# Side-chain replacements in a minibinder against thialysine N-epsilon-acetyltransferase

The target was thialysine N-epsilon-acetyltransferase from *Caenorhabditis elegans*.

Target sequence: MKNFEIVTVTPDHAEQLISMIHELAEFEKMKSSVVNTAEKLRKDIENKAVHGFIAFIGEEPAGMNLFYYAYSTWVGQYLHMEDLYIRPQFRRMGLARTLWKKLAELARDKGIVRLEWAVLDWNKNAIALYDTVDYVNLTKSEGWFTFRMDGAAINKFADE

Starting minibinder sequence: RRVADLSPAERRELRETMRRHGIDADNPEAQEEFLQLQEAGEYYPTSSKLREAHRAIKRRFPQ

In silico complex, binder last:
């Protein structure tokens, strides 16, 4: 097994995290609307708006797991996993599962009883990973839809 | 990979998935972009950026 180290994200990791976030943008040329920057991400980590784990092999970043605390009036604080990313050259080493498990360990250690994430229905490899644990597909089992307003819709409604 | 590299079964699945999401499955450019997006999913098990990329393809190539 190759040795990788997983550490808690600090503001000083913002540049490495942004680099990994932007790797998708290069793939699909969808770069113009990227709002997040290293400076913004550093501040958001400092202010605890976002948290994470970052994996290294030697000094090279290999992957990341970014999450945030959310709130349920039923169970209190819970965790929402926003990003789970493994750089292509480090795939098939169990790193995705290891990063994801670190988040579950954090939840257990804090007494948190809910960990949520989302996945695109066509991402078969991701779903195969998630099928290795017990989960509930809220859309299928409960008919729970996620709705989003974009900024234009927000402004229109707020200005009524 | 490119769409030309897919087996007939893989092409049918690609097109079926595109149609399910309201994306023009008969447009060759849309096929190539959606295939590349699916391949990116191998290293983004969960990512809001992957979801935004999916939406961008749908907006550019609607059914």
């Amino acid at each position: 097994m190759k040795n990788f180290e997983i550490v808690t994200v600090t503001p000083d990791h913002a540049e490495q995290l942004i680099s990994m976030i932007h790797e998708l943008a290069e793939f699909e040329k969808m770069k113009s609307s990227v709002v997040n920057t290293a400076e913004k991400l550093r501040k958001d980590i400092e202010n605890k708006a976002v948290h994470g784990f970052i994996a290294f092999i030697g000094e090279e970043p290999a992957g990341m797991n970014l999450f945030y605390y959310a709130y349920s009036t039923w169970v209190g604080q819970y965790l929402h996993m926003e990003d789970l990313y493994i750089r292509p050259q480090f795939r098939r080493m169990g790193l995705a599962r290891t990063l994801w498990k670190k988040l579950a360990e954090l939840a257990r250690d804090k007494g948190i009883v809910r960990l949520e994430w989302a996945v695109l229905d066509w991402n078969k490899n991701a779903i195969a990973l998630y099928d290795t644990v017990d989960y509930v597909n809220l859309t299928k089992s409960e008919g729970w839809f996620t709705f989003r307003m974009d900024g234009a819709a927000i402004n229109k409604f707020a200005d009524e | 990979r490119r769409v030309a590299d897919l087996s007939p079964a893989e092409r049918r699945e690609l097109r079926e998935t595109m149609r399910r999401h309201g994306i023009d499955a008969d447009n060759p450019e849309a096929q190539e972009e959606f295939l590349q997006l699916q391949e990116a999913g191998e290293y983004y098990p969960t990512s809001s950026k992957l979801r935004e990329a999916h939406r961008a393809i749908k907006r550019r190539f609607p059914q």

All structures and changes in binding reported here were predicted by computation, not measured.

## L37→M

Here L37→M, in the binder's second helix, was examined. Predicted binding was diminished by it, and the starting design was kept. Leucine had rested against the target's W122, whereas the methionine variant could not be placed reliably. A longer, more flexible chain may have fitted that ring less well.

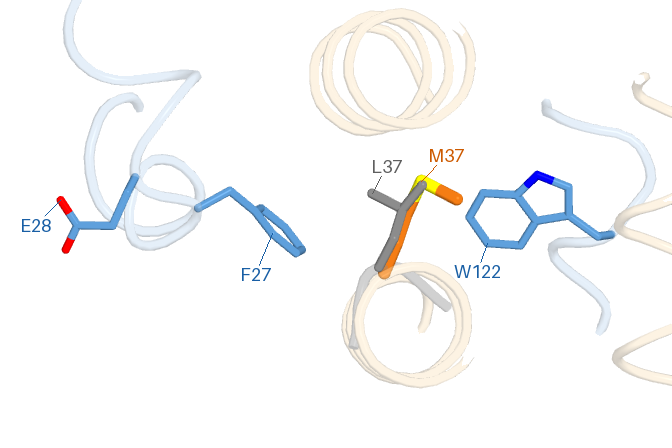
L37→M beside target F27, E28 and W122, with the old side chain gray, the new one orange and target residues blue. These views use one predicted model apiece and draw its polar contacts as dashes; only those that persist from model to model count as bonds in the text.

## Y43→S

With Y43→S applied at the end of helix 2, predicted binding was enhanced, and the replacement was carried forward. Tyrosine had lain against target Y85, P88 and R91. Serine kept the Y85 contact and the backbone pairing with target I86, and added a side-chain hydrogen bond to the I86 backbone. Binder E42 also gained a salt bridge with target R92. A small hydroxyl group apparently suited this backbone edge better than a bulky ring.

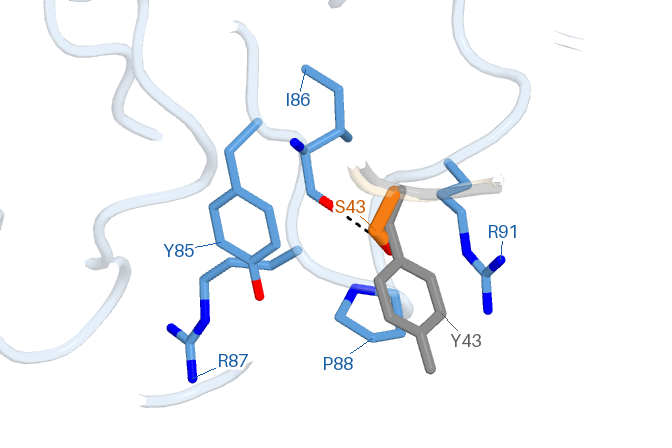
Y43→S with target Y85, I86, R87, P88 and R91.

## T17→V and L37→I

Grafting T17→V (helix 1) and L37→I (helix 2) onto the best design so far loosened its modelled grip on the target, and neither was kept. Both positions still touched target W122, but residue 37 exchanged target F27 for E28, a poorer partner for a hydrocarbon chain. Binder R60 also lost contact with target K29. The effects of the two replacements could not be separated.

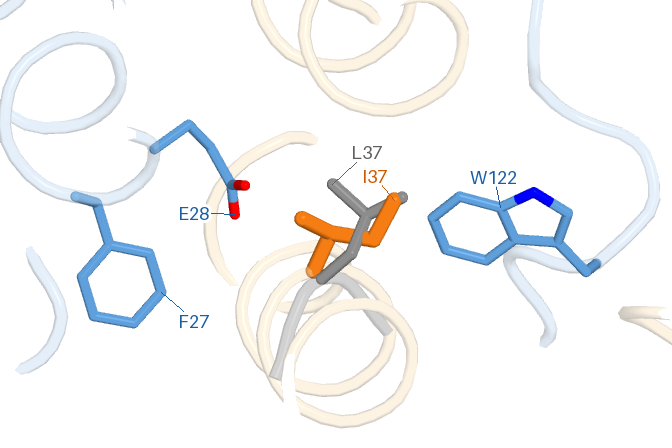
L37→I with target F27, E28 and W122.

## E39→K

Here E39→K, in helix 2, was examined. Predicted binding was essentially unaffected, and glutamate was retained. It had only grazed target R91, and lysine found no lasting partner. Although binder E42 lost its salt bridge with target R92, the charge reversal seemed to matter little at this peripheral position.

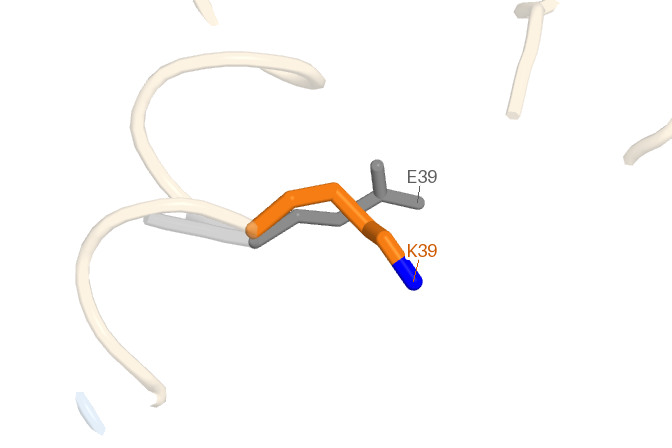
E39→K, with no target residue near enough to be drawn.

## R20→E and E39→P

With R20→E and E39→P applied, predicted binding was greatly reduced, and both were discarded. No dependable binding arrangement emerged. In helix 1, R20 had formed a salt bridge with target D121, which glutamate would be expected to repel. E39 had scarcely reached the target, but proline lacks an amide hydrogen and could have disrupted helix 2. Either replacement, or both, may have been responsible.

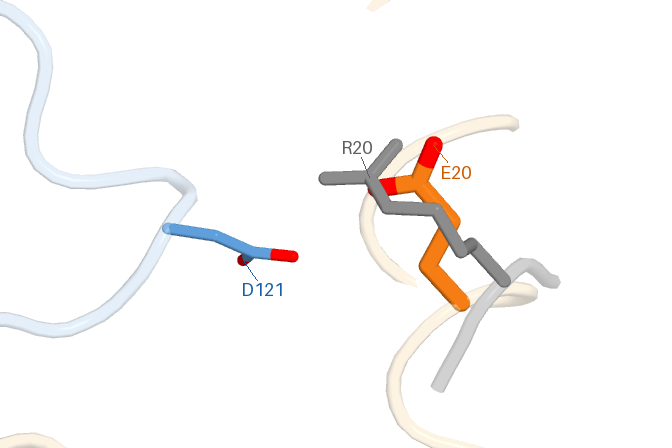
R20→E near target D121, with the variant laid onto the earlier design's pose.

## G41→Y

Grafting G41→Y onto the best design so far severely loosened its predicted grip, so glycine stayed. The backbone of this helix 2 residue had hydrogen-bonded to target N123, while the tyrosine variant had no well-defined position on the target. The helix probably approached too closely here to leave room for a ring.

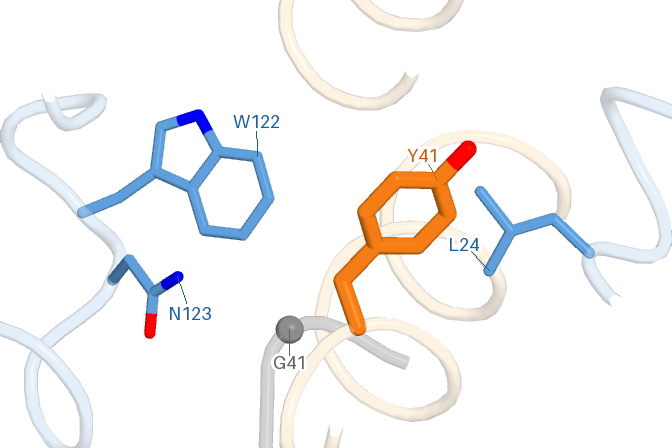
G41→Y with target L24, W122 and N123.

## T46→P

Here T46→P, in the loop between helices 2 and 3, was examined. Computed binding was sharply diminished, and the variant was set aside. Threonine had touched target M81, paired with the backbone of L84, and hydrogen-bonded to Y130 and the A118 backbone. Proline gave no trustworthy complex, plausibly because it has neither the amide hydrogen nor the hydroxyl to sustain this network.

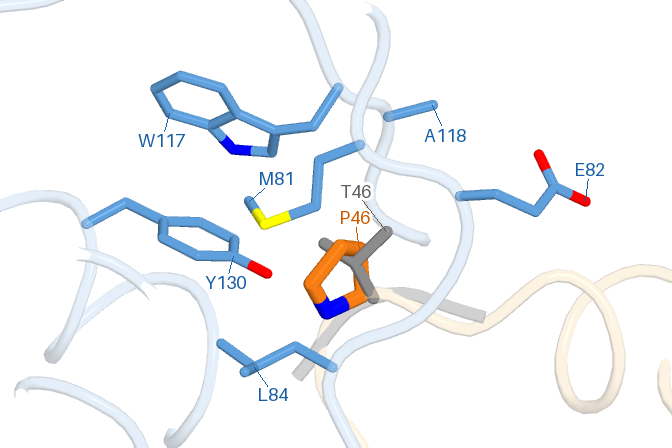
T46→P with target M81, E82, L84, W117, A118 and Y130.

## Y44→R and P45→Y

With Y44→R and P45→Y applied in the same loop, modelled binding was enhanced, and both were carried forward. Y44 had leaned on target L24 and hydrogen-bonded to its backbone. Arginine bonded instead to the backbone of target M20 and I21, preserving the contacts with Y85 and N123.

At position 45, tyrosine retained proline's packing against target L84, A126 and L129, extended it to A96 and N125, and hydrogen-bonded to N125. Its backbone bonded to target L84 rather than Y130. Binder E42 gained a backbone bond to target N125 but lost its R91 packing and R92 salt bridge, and binder S47 lost its bond to target D83. Arginine's hydrogen-bond donors and tyrosine's larger surface may have outweighed these losses, although neither replacement could be credited alone.

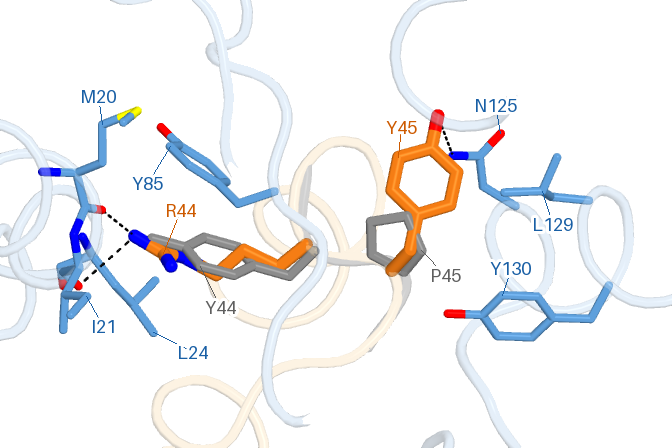
Y44→R and P45→Y with target M20, I21, L24, Y85, N125, L129 and Y130.

## E42→Q

Grafting E42→Q onto the best design so far left its predicted grip about the same, and the replacement was not adopted. In helix 2, glutamate's salt bridge with target R91 gave way to hydrogen bonding and packing, while the backbone bond to target N125 persisted. Elsewhere, binder L37 met target F27, and binder S48 lost its backbone bond to target D83. A neutral polar partner for R91 appeared sufficient.

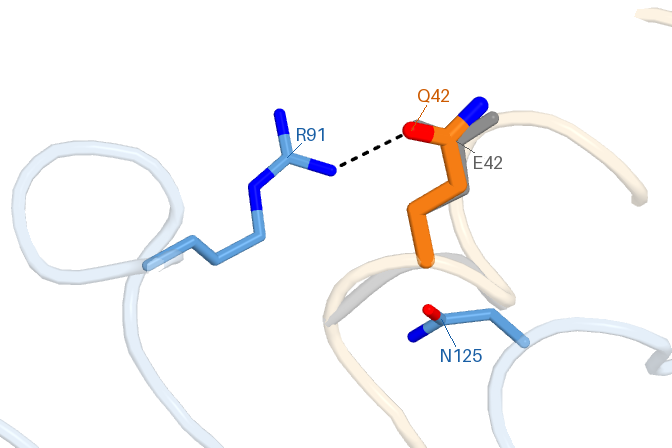
E42→Q with target R91 and N125.

## E39→K alongside R44 and Y45

Here E39→K was examined again, now with the altered loop. Predicted binding was largely unaffected, and E39 remained. Its marginal contact with target R91 again disappeared with nothing in its place, and binder T46 lost its backbone bond to target Y130. This supported the view that the charge at position 39 contributed little.

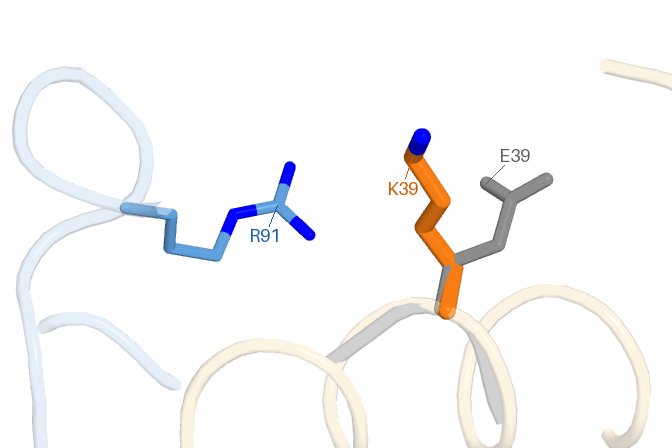
E39→K with target R91.

## R60→I

With R60→I applied in helix 3, expected binding was greatly reduced, and arginine was kept. R60 had lain against target K29 despite their shared positive charge, yet the isoleucine variant could not be positioned with confidence. The contacts did not explain this loss, since removing a like-charge pair would ordinarily seem favorable.

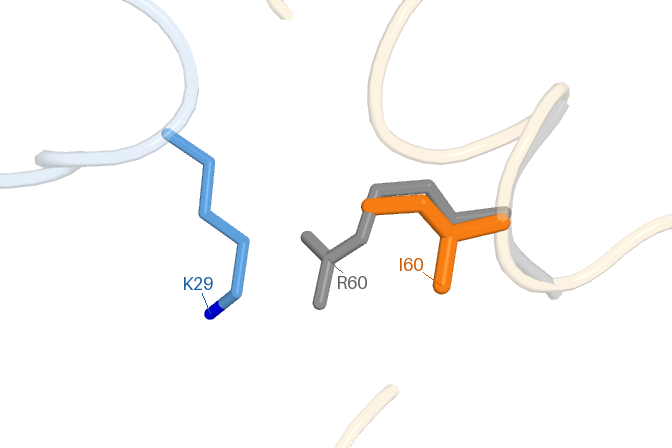
R60→I near target K29, with the variant superimposed on the earlier design's pose.

## K49→V

Grafting K49→V onto the best design so far improved its predicted grip, and valine was carried forward. Early in helix 3, lysine had contacted target L24 and V34, whereas valine settled against I21 and L24. A compact nonpolar group probably suited this hydrophobic patch better than a long charged one. Binder Q36 also gained contact with target A25, binder E33 approached the like-charged target E26, and binder T46 lost contact with target M81.

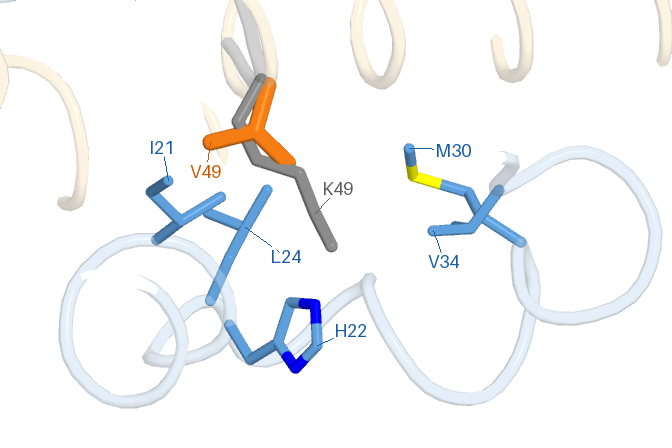
K49→V with target I21, H22, L24, M30 and V34.

## R44→I

Here the loop replacement R44→I was examined. Modelled binding was diminished by it, so arginine stayed. Isoleucine touched target L24 and kept the Y85 and N123 contacts, but could not reproduce arginine's hydrogen bonds to the backbone of target M20, I21 and E23. Among other shifts, binder S47 regained its bond to target D83, and binder E33 lost a salt bridge with target K29. Nonpolar packing seemed an inadequate substitute for hydrogen bonding at position 44.

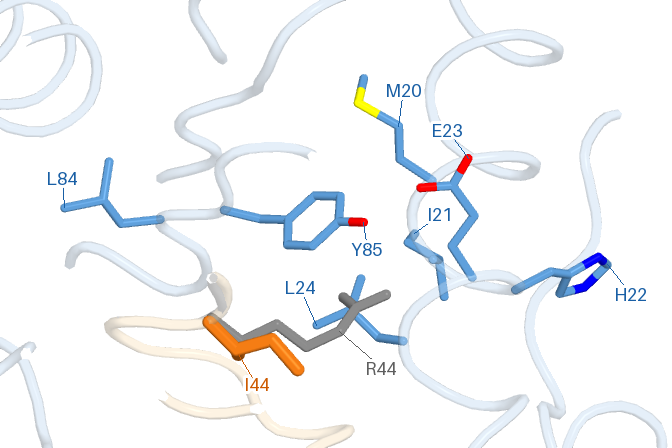
R44→I with target M20, I21, H22, E23, L24, L84 and Y85.

## L37→Q

With L37→Q applied in helix 2, predicted binding fell steeply, and the variant was dropped. Glutamine still touched target W122 and added a backbone hydrogen bond to E28. Contacts appeared elsewhere too, though binder E33 lost its salt bridge with target K29 and binder Q36 left target A25. These shifts did not readily explain so large a loss. Together with the methionine and isoleucine variants, the latter confounded by T17→V, the result suggested that both leucine's shape and its hydrophobicity mattered.

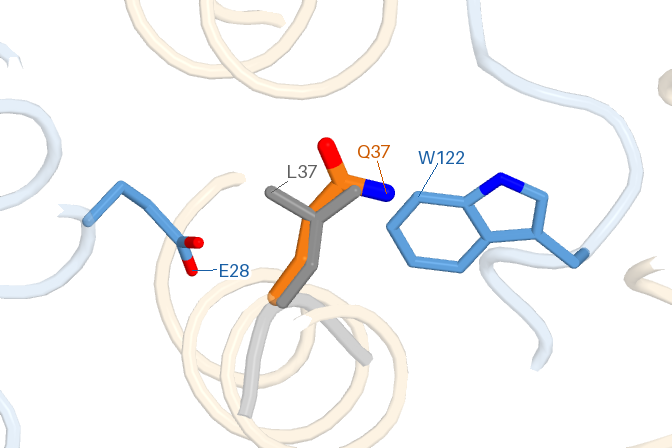
L37→Q with target E28 and W122.

## E52→R

Grafting E52→R onto the best design so far greatly weakened its computed grip, and glutamate was retained. From helix 3, E52 had formed a salt bridge with target R148, whereas the variant yielded no reliable complex. Binder R51 and R55 already lay near that arginine, so the replacement probably turned a compensating attraction into further repulsion.

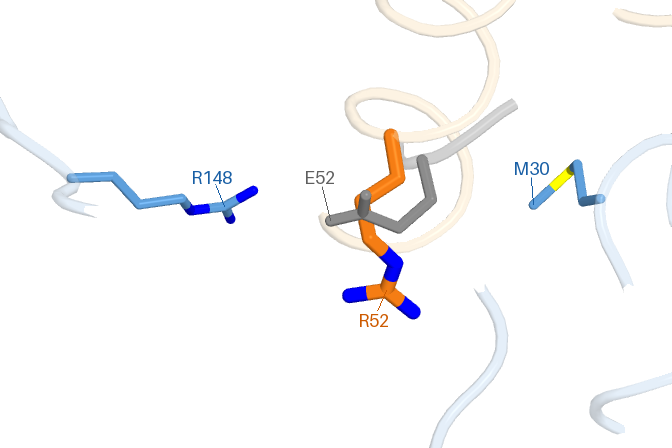
E52→R near target M30 and R148, with the variant overlaid on the earlier design's pose.

## T46→Q

Here T46→Q was examined in the loop. Predicted binding was diminished by it, and threonine remained. Glutamine preserved the backbone pairing with target L84, but gave up the bonds to A118 and Y130. It lay instead along target M81, E82 and D83, bonding to the M81 and E82 backbones. As with proline, the result suggested that threonine's short hydroxyl-bearing chain was particularly well placed.

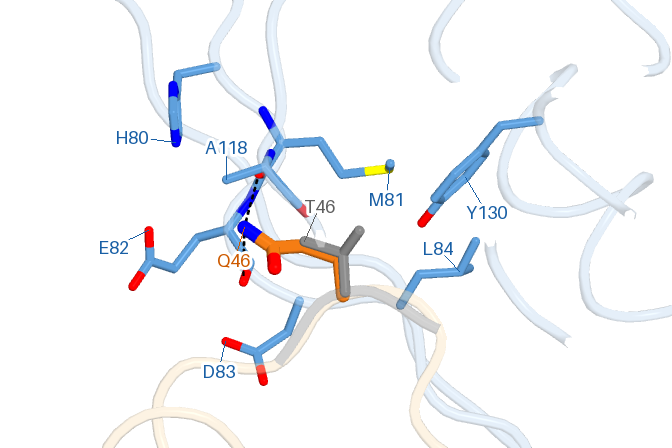
T46→Q with target H80, M81, E82, D83, L84, A118 and Y130.

## A53→I and R60→L

With A53→I and R60→L applied in helix 3, modelled binding was greatly reduced, and neither was adopted. Alanine had sat against target E26 and M30, and arginine near target K29, but the variant's placement was too uncertain to assign contacts. Isoleucine may have crowded the site. However, losing R60 had already proved costly in another variant, so position 53 could not be singled out.

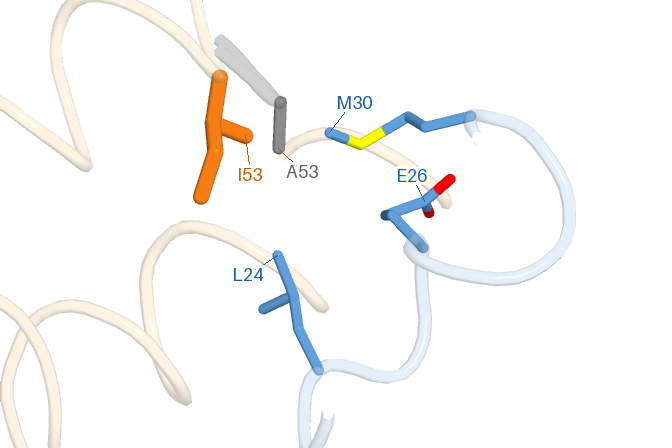
A53→I near target L24, E26 and M30, with the variant laid onto the earlier design's pose.

## The resulting design

The best design overall was the K49→V variant, which also carried Y43→S, Y44→R and P45→Y. It was predicted to bind far better than the starting design, and its interface was modelled with confidence.

Final sequence: RRVADLSPAERRELRETMRRHGIDADNPEAQEEFLQLQEAGESRYTSSVLREAHRAIKRRFPQ

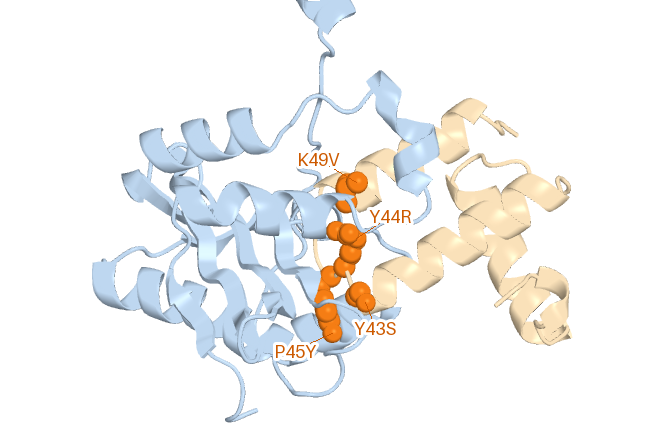
The whole final complex, with the target pale blue, the binder pale orange and side chains that differ from the start as orange spheres.

## What the predictions favored

The predictions favored a binder whose residues 43 to 46 hydrogen-bonded to the target's backbone. This meant a small serine at 43 beside target I86, an arginine at 44 reaching target M20, I21 and E23, and a threonine at 46 engaging target L84, A118 and Y130. Tyrosine at 45, introduced together with the arginine, covered the surface around target L84, A126 and L129.

Around this segment, the preferred binder residues were leucine at 37 against target W122, valine at 49 against target I21 and L24, glycine at 41 beside target N123, and glutamate at 52 opposite target R148. Arginine was favored at 60 for unclear reasons, and more tentatively at 20, opposite target D121. Binder position 39 tolerated lysine and position 42 glutamine, without gain.

The predictions argued against bulk at 41, proline or a longer polar chain at 46, a purely nonpolar chain at 44, a polar or more flexible one at 37, and further positive charge facing target R148.